The target is a DUF2642 domain-containing protein from Bacillota, or possibly a single domain of it. The site is the exposed edge of a β-strand and the neighboring strands and loops, a surface rich in valine, leucine, proline and tyrosine.

Target sequence: MAVIPTGASPELFALLRTNVGATVTVIPVVGSPVTGVLDSINGNLIQVTPPGAPPVYLVLNYIVQVTVETT

The starting design is an 82-residue minibinder: SFLRDLRNNPEVKSSAQIYAPGDIIIYVFKMKDGTFRVVIVRNGEEKLVELGSSDEELFKALKEVAPDLTDDMIEVIIDRFR

The predicted pose of the binder on its target:
């Protein structure tokens, strides 16, 4: 389990870039945590799709924490 | 609430949720007839915006509500509905 500080840091980009396709839990500044597959990264915009649910778009600058779920 | 009603509405074809700057959560619903409904949640209050079928109309609405989203980010989101 990896935890990244808030904001669009190089460390956050590196963690996410190498984990496209993995299940992540994203804690936004406002709203409920989102757990789903990290489908894509486009600049500071990430797409996380929870199982059986519509995609969720998040801007990295407004994420408190990301956890990459391991098996 | 607008969000609850739309989540349960069988006429919704697809949807997306956007965590946007300024403590705003935006929900976009594309209806089966091709029109859009946008629910903006700020400070626990919901606001509904009804739009036609135009991608440009959706682009302008998203840009107005969340000016910190770049044009490229909005295009990525709209592409989801194309």
């Amino acid at each position: 389990m990896a935890v990244i500080p808030t904001g669009a840091s190089p460390e956050l980009f590196a963690l996410l870039r190498t984990n496209v396709g993995a299940t992540v839990t994203v804690i936004p500044v406002v709203g409920s945590p989102v757990t789903g597959v990290l489908d894509s990264i486009n600049g500071n915009l990430i797409q996380v799709t929870p199982p059986g649910a519509p995609p969720v778009y998040l801007v990295l600058n407004y994420i408190v924490q990301v956890t990459v779920e391991t098996t | 609430s607008f969000l609850r009603d739309l989540r349960n509405n069988p006429e919704v074809k697809s949807s997306a949720q956007i965590y946007a700057p300024g403590d705003i959560i935006i929900y976009v619903f594309k209806m089966k007839d091709g029109t859009f409904r946008v629910v903006i949640v700020r400070n626990g209050e919901e606001k509904l915006v009804e739009l036609g079928s135009s991608d440009e109309e959706l682009f302008k609405a998203l840009k107005e509500v969340a000016p910190d989203l770049t044009d490229d980010m909005i295009e990525v989101i709209i592409d989801r509905f194309r």

The binder's first strand pairs with the target's backbone at Pro55 and Tyr57. The loop that follows reaches target Tyr62, while the third helix lies over target Leu45. All structures and outcomes here are computed predictions, and none has been measured. Each candidate changes binder residues in the running best, which begins as the starting design.

## Candidate 1: Gln17→Glu

Binder Gln17 forms backbone hydrogen bonds with target Pro55 and Tyr57 and rests against Val56. Gln17→Glu is predicted to leave the binder about as potent as the running best. Glutamate keeps these contacts, probably because strand pairing depends on the backbone, although binder Tyr19 loses its links to target Gly31 and Ser32.

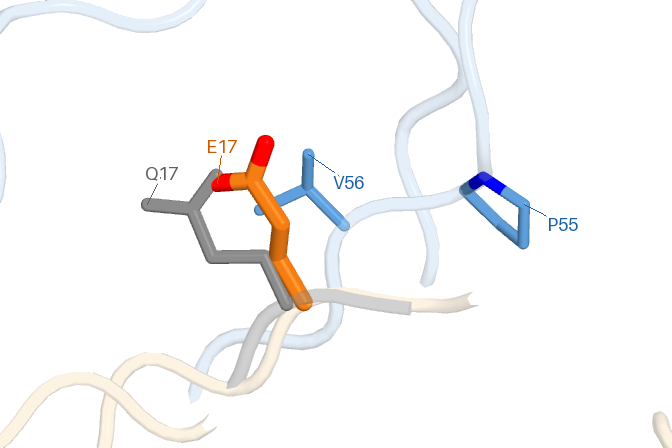
Gln17→Glu, with the old side chain in gray, the new one in orange, and target Pro55 and Val56 in blue. Dashes in these pictures mark polar contacts in a single prediction; a bond that most other predictions lack is treated as absent in the text.

## Candidate 2: Ser15→Leu and Arg80→Glu

Binder Ser15 touches target Pro54, and binder Arg80 touches target Pro55. In the variant with Ser15→Leu and Arg80→Glu, predicted binding is far weaker than in the running best. No reliable bound arrangement emerges. Leucine may crowd the strand, or the charge reversal may be unfavorable, but the effects cannot be separated.

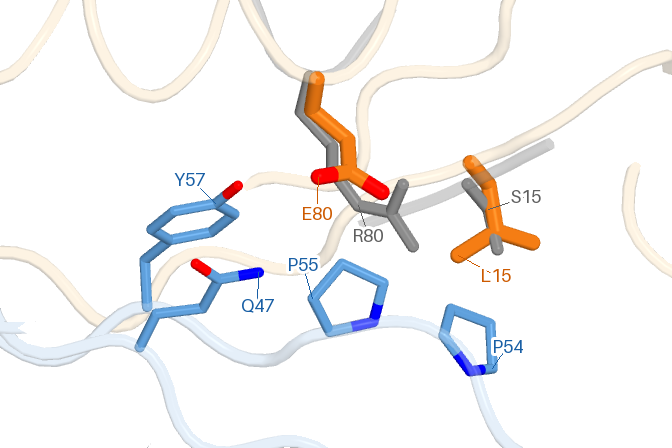
Ser15→Leu and Arg80→Glu near target Gln47, Pro54, Pro55 and Tyr57.

## Candidate 3: Gln17→Trp

Gln17→Trp puts a large aromatic ring at the strand position beside target Val56. The prediction: essentially no change in binding. Tryptophan preserves the pairing and also reaches target Pro54, but binder Tyr19 loses its hydrogen bond to target Ser32, and binder Arg80 leaves target Pro55. The gains and losses may cancel.

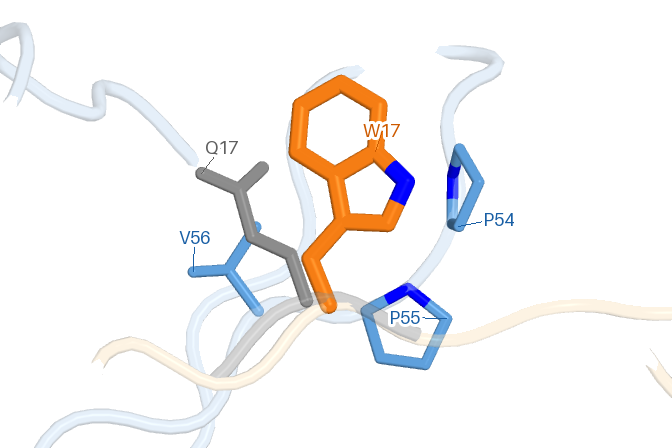
Gln17→Trp beside target Pro54, Pro55 and Val56.

## Candidate 4: Arg80→Val

Binder Arg80 extends from the third helix to target Pro55. Once Arg80→Val is introduced, the design becomes a weaker binder in the prediction, and its placement on the target is uncertain. Short, branched valine probably lacks arginine's reach, and it is generally less at home in a helix.

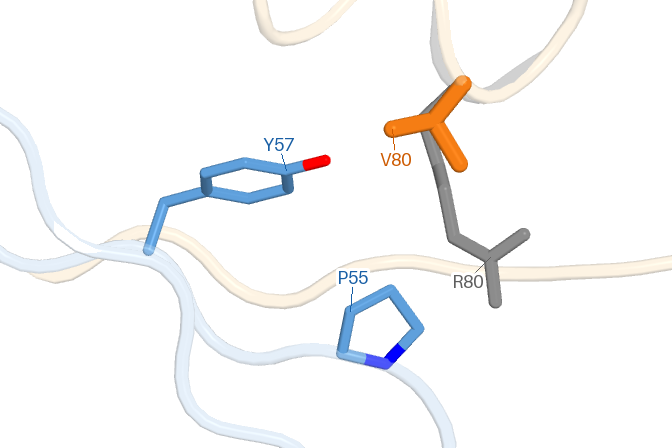
Arg80→Val with target Pro55 and Tyr57.

## Candidate 5: Gly22→Pro

Gly22, in the binder's loop, has no consistent contact with the target. Gly22→Pro is predicted to render the binder more potent than the running best. The proline settles against target Tyr62. Proline rings sit well on aromatic faces, and a stiffer loop may also cost less to hold in place. This change is carried forward.

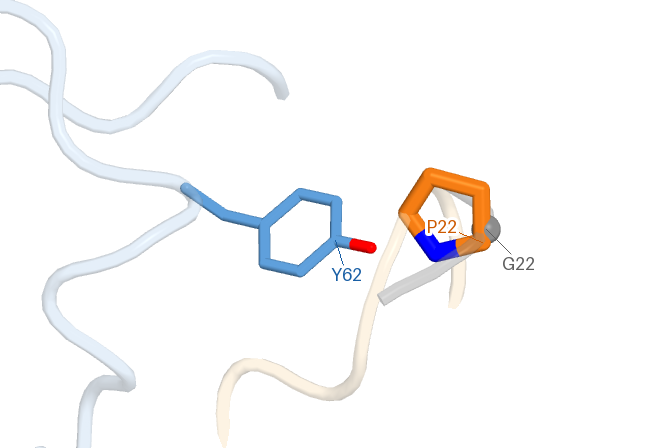
Gly22→Pro next to target Tyr62.

## Candidate 6: Gln17→Glu

Gln17→Glu returns, now alongside Pro22, at the position paired with target Pro55 and Tyr57. In this variant, modelled binding is about as strong as in the running best. The pairing holds, while binder Tyr19 trades target Gly31 and Ser32 for a backbone hydrogen bond with target Val59 and contact with Tyr62. The exchange appears roughly even, and the change is not kept.

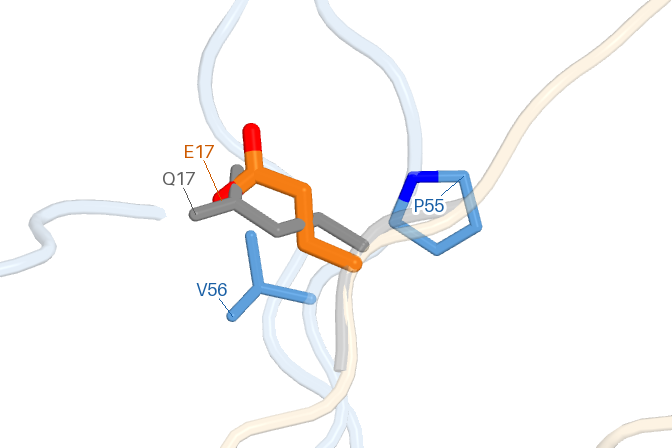
Gln17→Glu alongside target Pro55 and Val56.

## Candidate 7: Met73→Glu and Val76→Ile

On the binder's helix, Met73 nestles among target Asn44, Leu45 and Val59, while Val76 meets target Asn42 and Leu45. Met73→Glu with Val76→Ile: a far worse predicted binder. Isoleucine retains valine's contacts, but glutamate keeps only target Leu45, and binder Tyr19 slips off target Gly31. A charge on this greasy patch is a plausible cause, though neither change is tested alone.

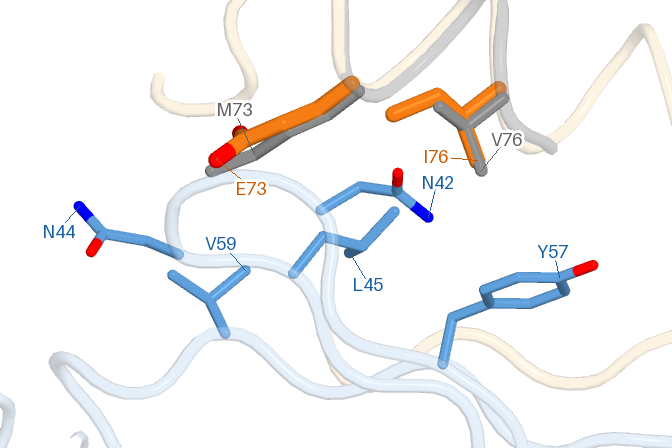
Met73→Glu and Val76→Ile facing target Asn42, Asn44, Leu45, Tyr57 and Val59.

## Candidate 8: Tyr19→Arg and Val76→Ala

Binder Tyr19 covers target Pro28, Gly31, Val34, Val56 and Leu58, and hydrogen-bonds to the backbones of Ser32 and Tyr57. Binder Val76 touches target Asn42 and Leu45. Once Tyr19→Arg and Val76→Ala are introduced, predicted binding is neither appreciably tighter nor weaker.

Arginine keeps the hydrogen bonds but lies against only Leu58, and alanine loses Leu45. The loop may compensate: binder Pro22 gains target Val29 and Val30, and binder Ala20 takes over from Pro21 against target Tyr62. Neither change is kept.

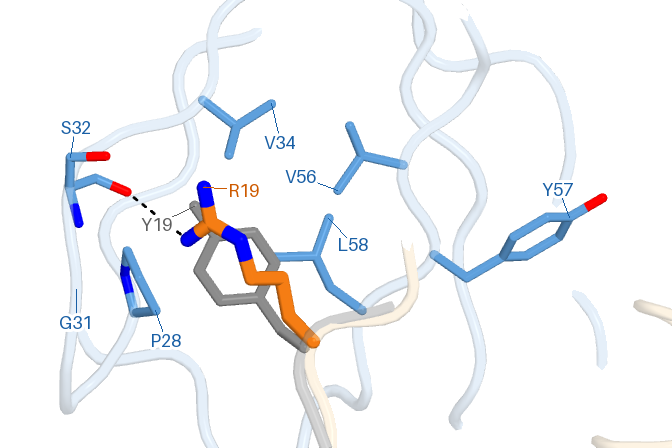
Tyr19→Arg among target residues including Pro28, Ser32, Val34 and Leu58.

## Candidate 9: Ser15→Ala

Ser15→Ala removes just a hydroxyl from the binder residue touching target Pro54. It is expected to render the binder far less potent than the running best. Alanine still touches Pro54, so the contacts do not explain the drop. The hydroxyl might help support the binder's local shape.

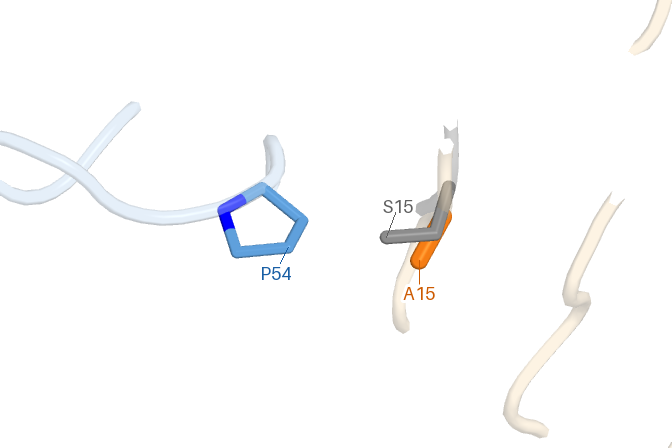
Ser15→Ala beside target Pro54.

## Candidate 10: Pro22→Tyr

Binder Pro22 leans on target Tyr62. In the Pro22→Tyr variant, computed binding is weaker than in the running best. Tyrosine also reaches Tyr62, which suggests that contact alone is insufficient. Proline's restraint on the backbone could explain its advantage over both tyrosine and glycine.

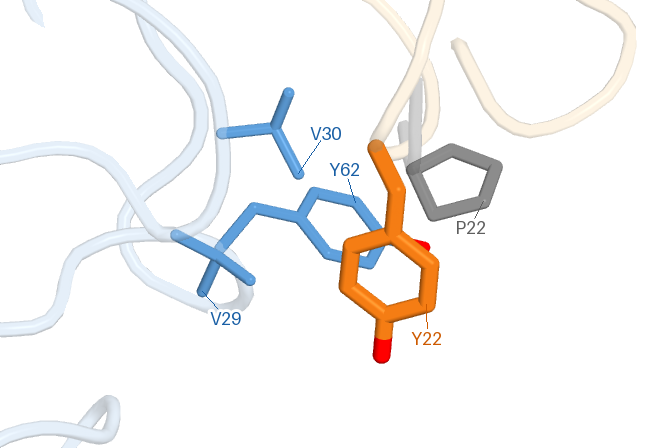
Pro22→Tyr near target Val29, Val30 and Tyr62.

## Candidate 11: Tyr19→Val and Glu45→Val

Binder Tyr19 spans the hydrophobic patch around target Val34, while binder Glu45, on the fourth strand, makes no lasting target contact. Tyr19→Val with Glu45→Val: a worse binder, by prediction. Val19 keeps target Pro28, Leu58 and the pairing with Tyr57 but loses the rest, and binder Val45 still has no regular partner. Reduced coverage is a likely cause, although the second change may contribute.

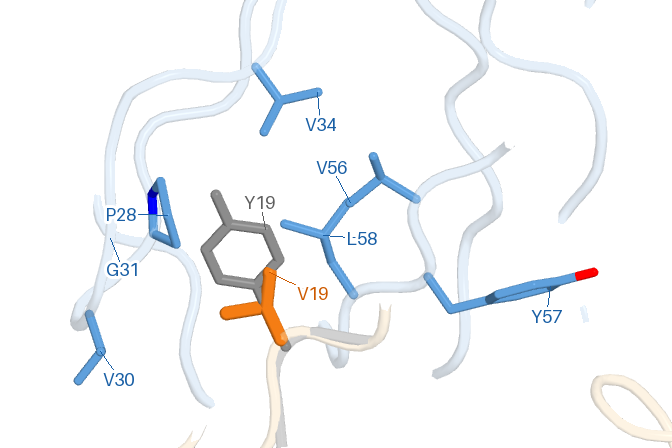
Tyr19→Val with target residues including Pro28, Val34, Val56 and Leu58.

## Candidate 12: Ala16→Ser and Met73→Leu

Binder Ala16 sits against target Tyr57, and binder Met73 against target Asn44, Leu45 and Val59. Once Ala16→Ser and Met73→Leu are introduced, the design is predicted to become a far weaker binder. The complex is too uncertain to read contacts from. A hydroxyl in a nonpolar contact, or a branched chain replacing flexible methionine, could be responsible.

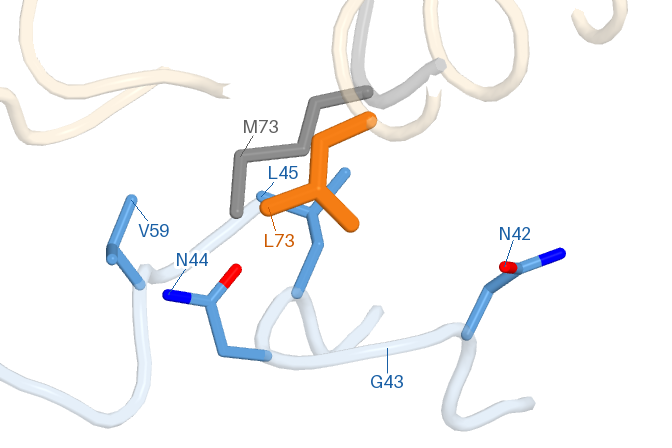
Met73→Leu near target Asn42, Gly43, Asn44, Leu45 and Val59.

## Candidate 13: Tyr19→Thr

Tyr19→Thr removes the binder's ring from the patch formed by target Pro28, Val34, Val56 and Leu58. The prediction is that this renders the binder less potent than the running best. Threonine retains only the pairing with target Tyr57 and contact with Leu58. Like valine, it seems too short for a position where tyrosine and arginine both reach target Ser32.

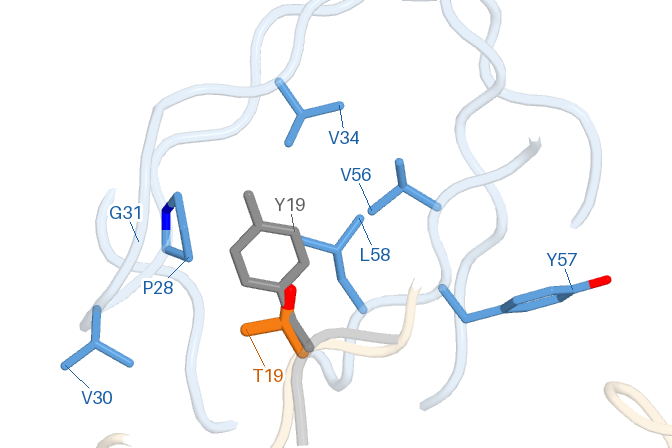
Tyr19→Thr among target residues including Pro28, Val34, Tyr57 and Leu58.

## Candidate 14: Gln17→Glu and Pro21→Ala

Binder Gln17 pairs with target Pro55 and Tyr57, and binder Pro21 now rests on target Val59 and Tyr62. In the variant with Gln17→Glu and Pro21→Ala, predicted binding is far stronger than in the running best. Both changes are carried forward.

Glu17 keeps the same contacts, and Ala21 only grazes target Val30 and Tyr62. Elsewhere, binder Tyr19 gains a backbone hydrogen bond with target Val59, and binder Asp68 rests against target Tyr62 and hydrogen-bonds to it. Tyr19 gives up target Gly31 and Ser32, and binder Met73 leaves target Val59.

Gln17→Glu alone makes little difference, which points to Pro21→Ala, either by itself or together with glutamate. Removing one of two consecutive prolines may let the loop relax and bring Asp68 within reach of the target.

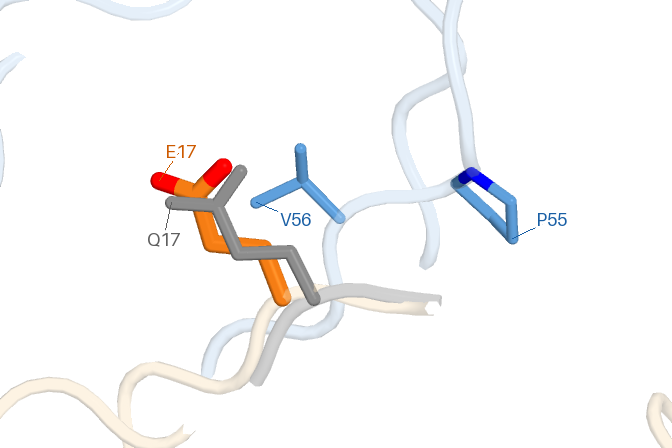
Gln17→Glu next to target Pro55 and Val56.

## Candidate 15: Ala20→Met

Binder Ala20 only brushes target Val59 and Tyr62. Ala20→Met: a far worse binder in the model. Methionine makes the same marginal contacts, so they offer no explanation. Its bulk may distort the loop where it leaves the paired strand.

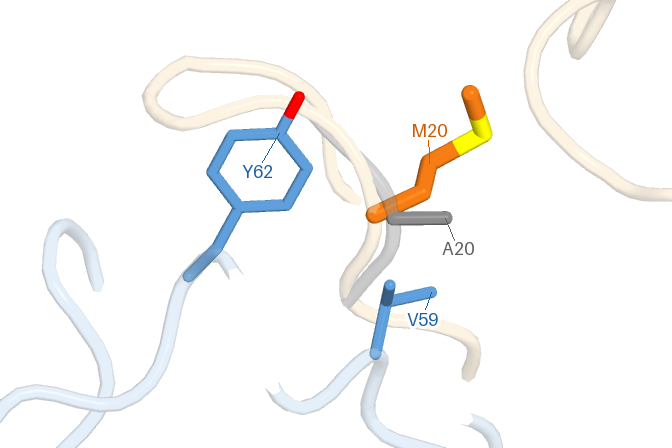
Ala20→Met beside target Val59 and Tyr62.

## Candidate 16: Ala21→Tyr

Binder Ala21 lies at the fringe of target Val30 and Tyr62. Once Ala21→Tyr is introduced, expected binding becomes far weaker. The new ring only skims Tyr62, so it adds little surface to the interface and may disturb the loop's shape.

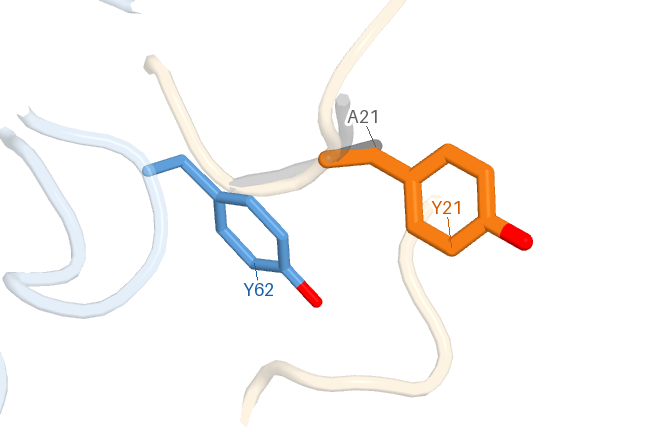
Ala21→Tyr with target Tyr62.

## Candidate 17: Glu17→Leu and Ala21→Leu

Binder Glu17 pairs with the target strand beside Val56, while binder Ala21 lightly meets target Val30 and Tyr62. Glu17→Leu with Ala21→Leu is predicted to render the binder less potent than the running best. Both leucines keep those contacts, and binder Tyr19 gains target Val30, but binder Ile18 loses target Tyr57. Bulk at position 21 would fit the previous result, though this pair does not isolate it.

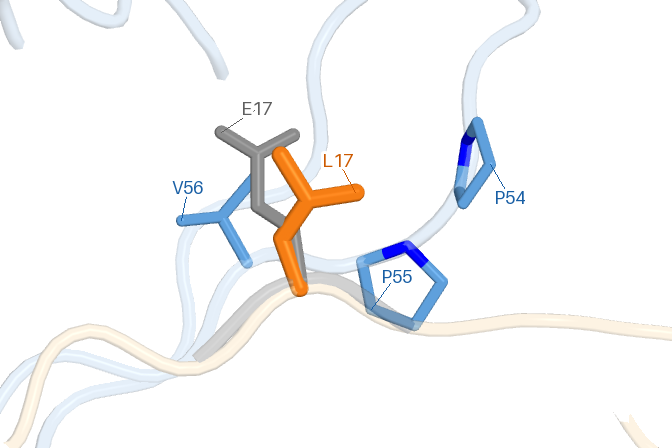
Glu17→Leu alongside target Pro54, Pro55 and Val56.

## Candidate 18: Leu69→Met

Leu69, in a binder loop, makes glancing contact with target Leu45 and Val59. In the Leu69→Met variant, modelled binding is about as strong as in the running best. Methionine brushes only Val59. Binder Met73 regains target Val59, while binder Asp68 sits less snugly on target Tyr62, and these shifts may offset each other. The change is not kept.

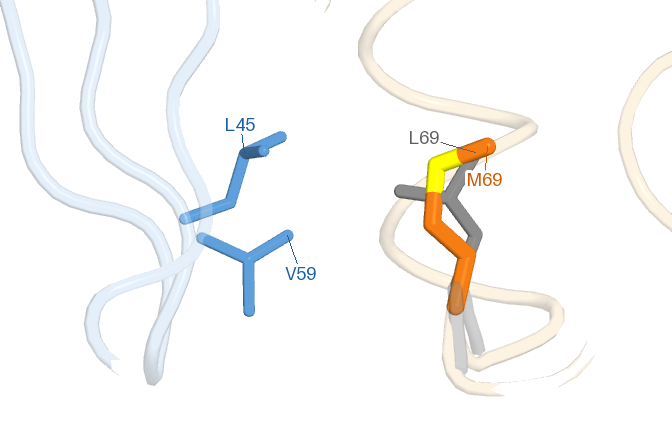
Leu69→Met near target Leu45 and Val59.

## What this target wants

The overall best is candidate 14, which carries Gln17→Glu, Pro21→Ala and Gly22→Pro. It is predicted to bind far better than the starting design, and its interface is modelled with confidence.

Final sequence: SFLRDLRNNPEVKSSAEIYAAPDIIIYVFKMKDGTFRVVIVRNGEEKLVELGSSDEELFKALKEVAPDLTDDMIEVIIDRFR

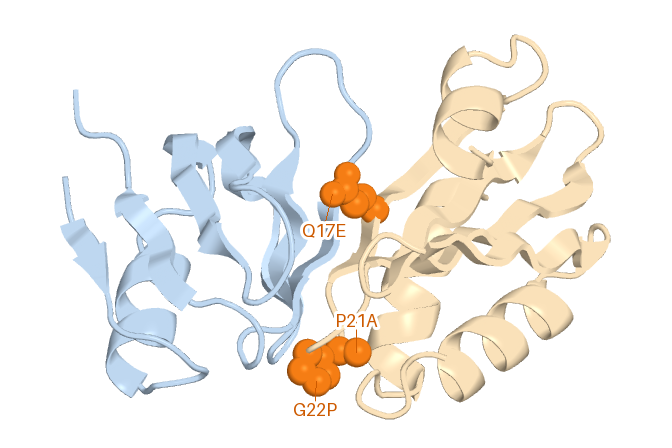
The final complex, with the target in pale blue, the binder in pale orange, and side chains that differ from the start as orange spheres.

The predictions favor a binder that extends the target's sheet, with the backbone at binder positions 17 and 19 bonded to target Pro55, Tyr57 and Val59. Position 17 accepts glutamine, glutamate or tryptophan. Position 19 appears to need length: tyrosine covers the patch around target Val34 and Leu58, and arginine is tolerated in the one combination tried. Along the same strand, serine is favored at 15 beside target Pro54, while binder Ala16 and Ile18 lie against target Tyr57.

In the binder's loop, the predictions favor small alanines at 20 and 21 and a rigid proline at 22, which joins binder Asp68 in engaging target Tyr62. On the helix, they favor keeping hydrophobic Met73, Val76 and Ile77 over target Leu45, with the long Arg80 reaching target Pro55.

The changes to avoid, by these predictions, are added bulk at binder positions 20 to 22, short branched residues at 19 or 80, and loss of the serine at 15. Replacing Met73 also looks risky, although that evidence comes only from paired changes.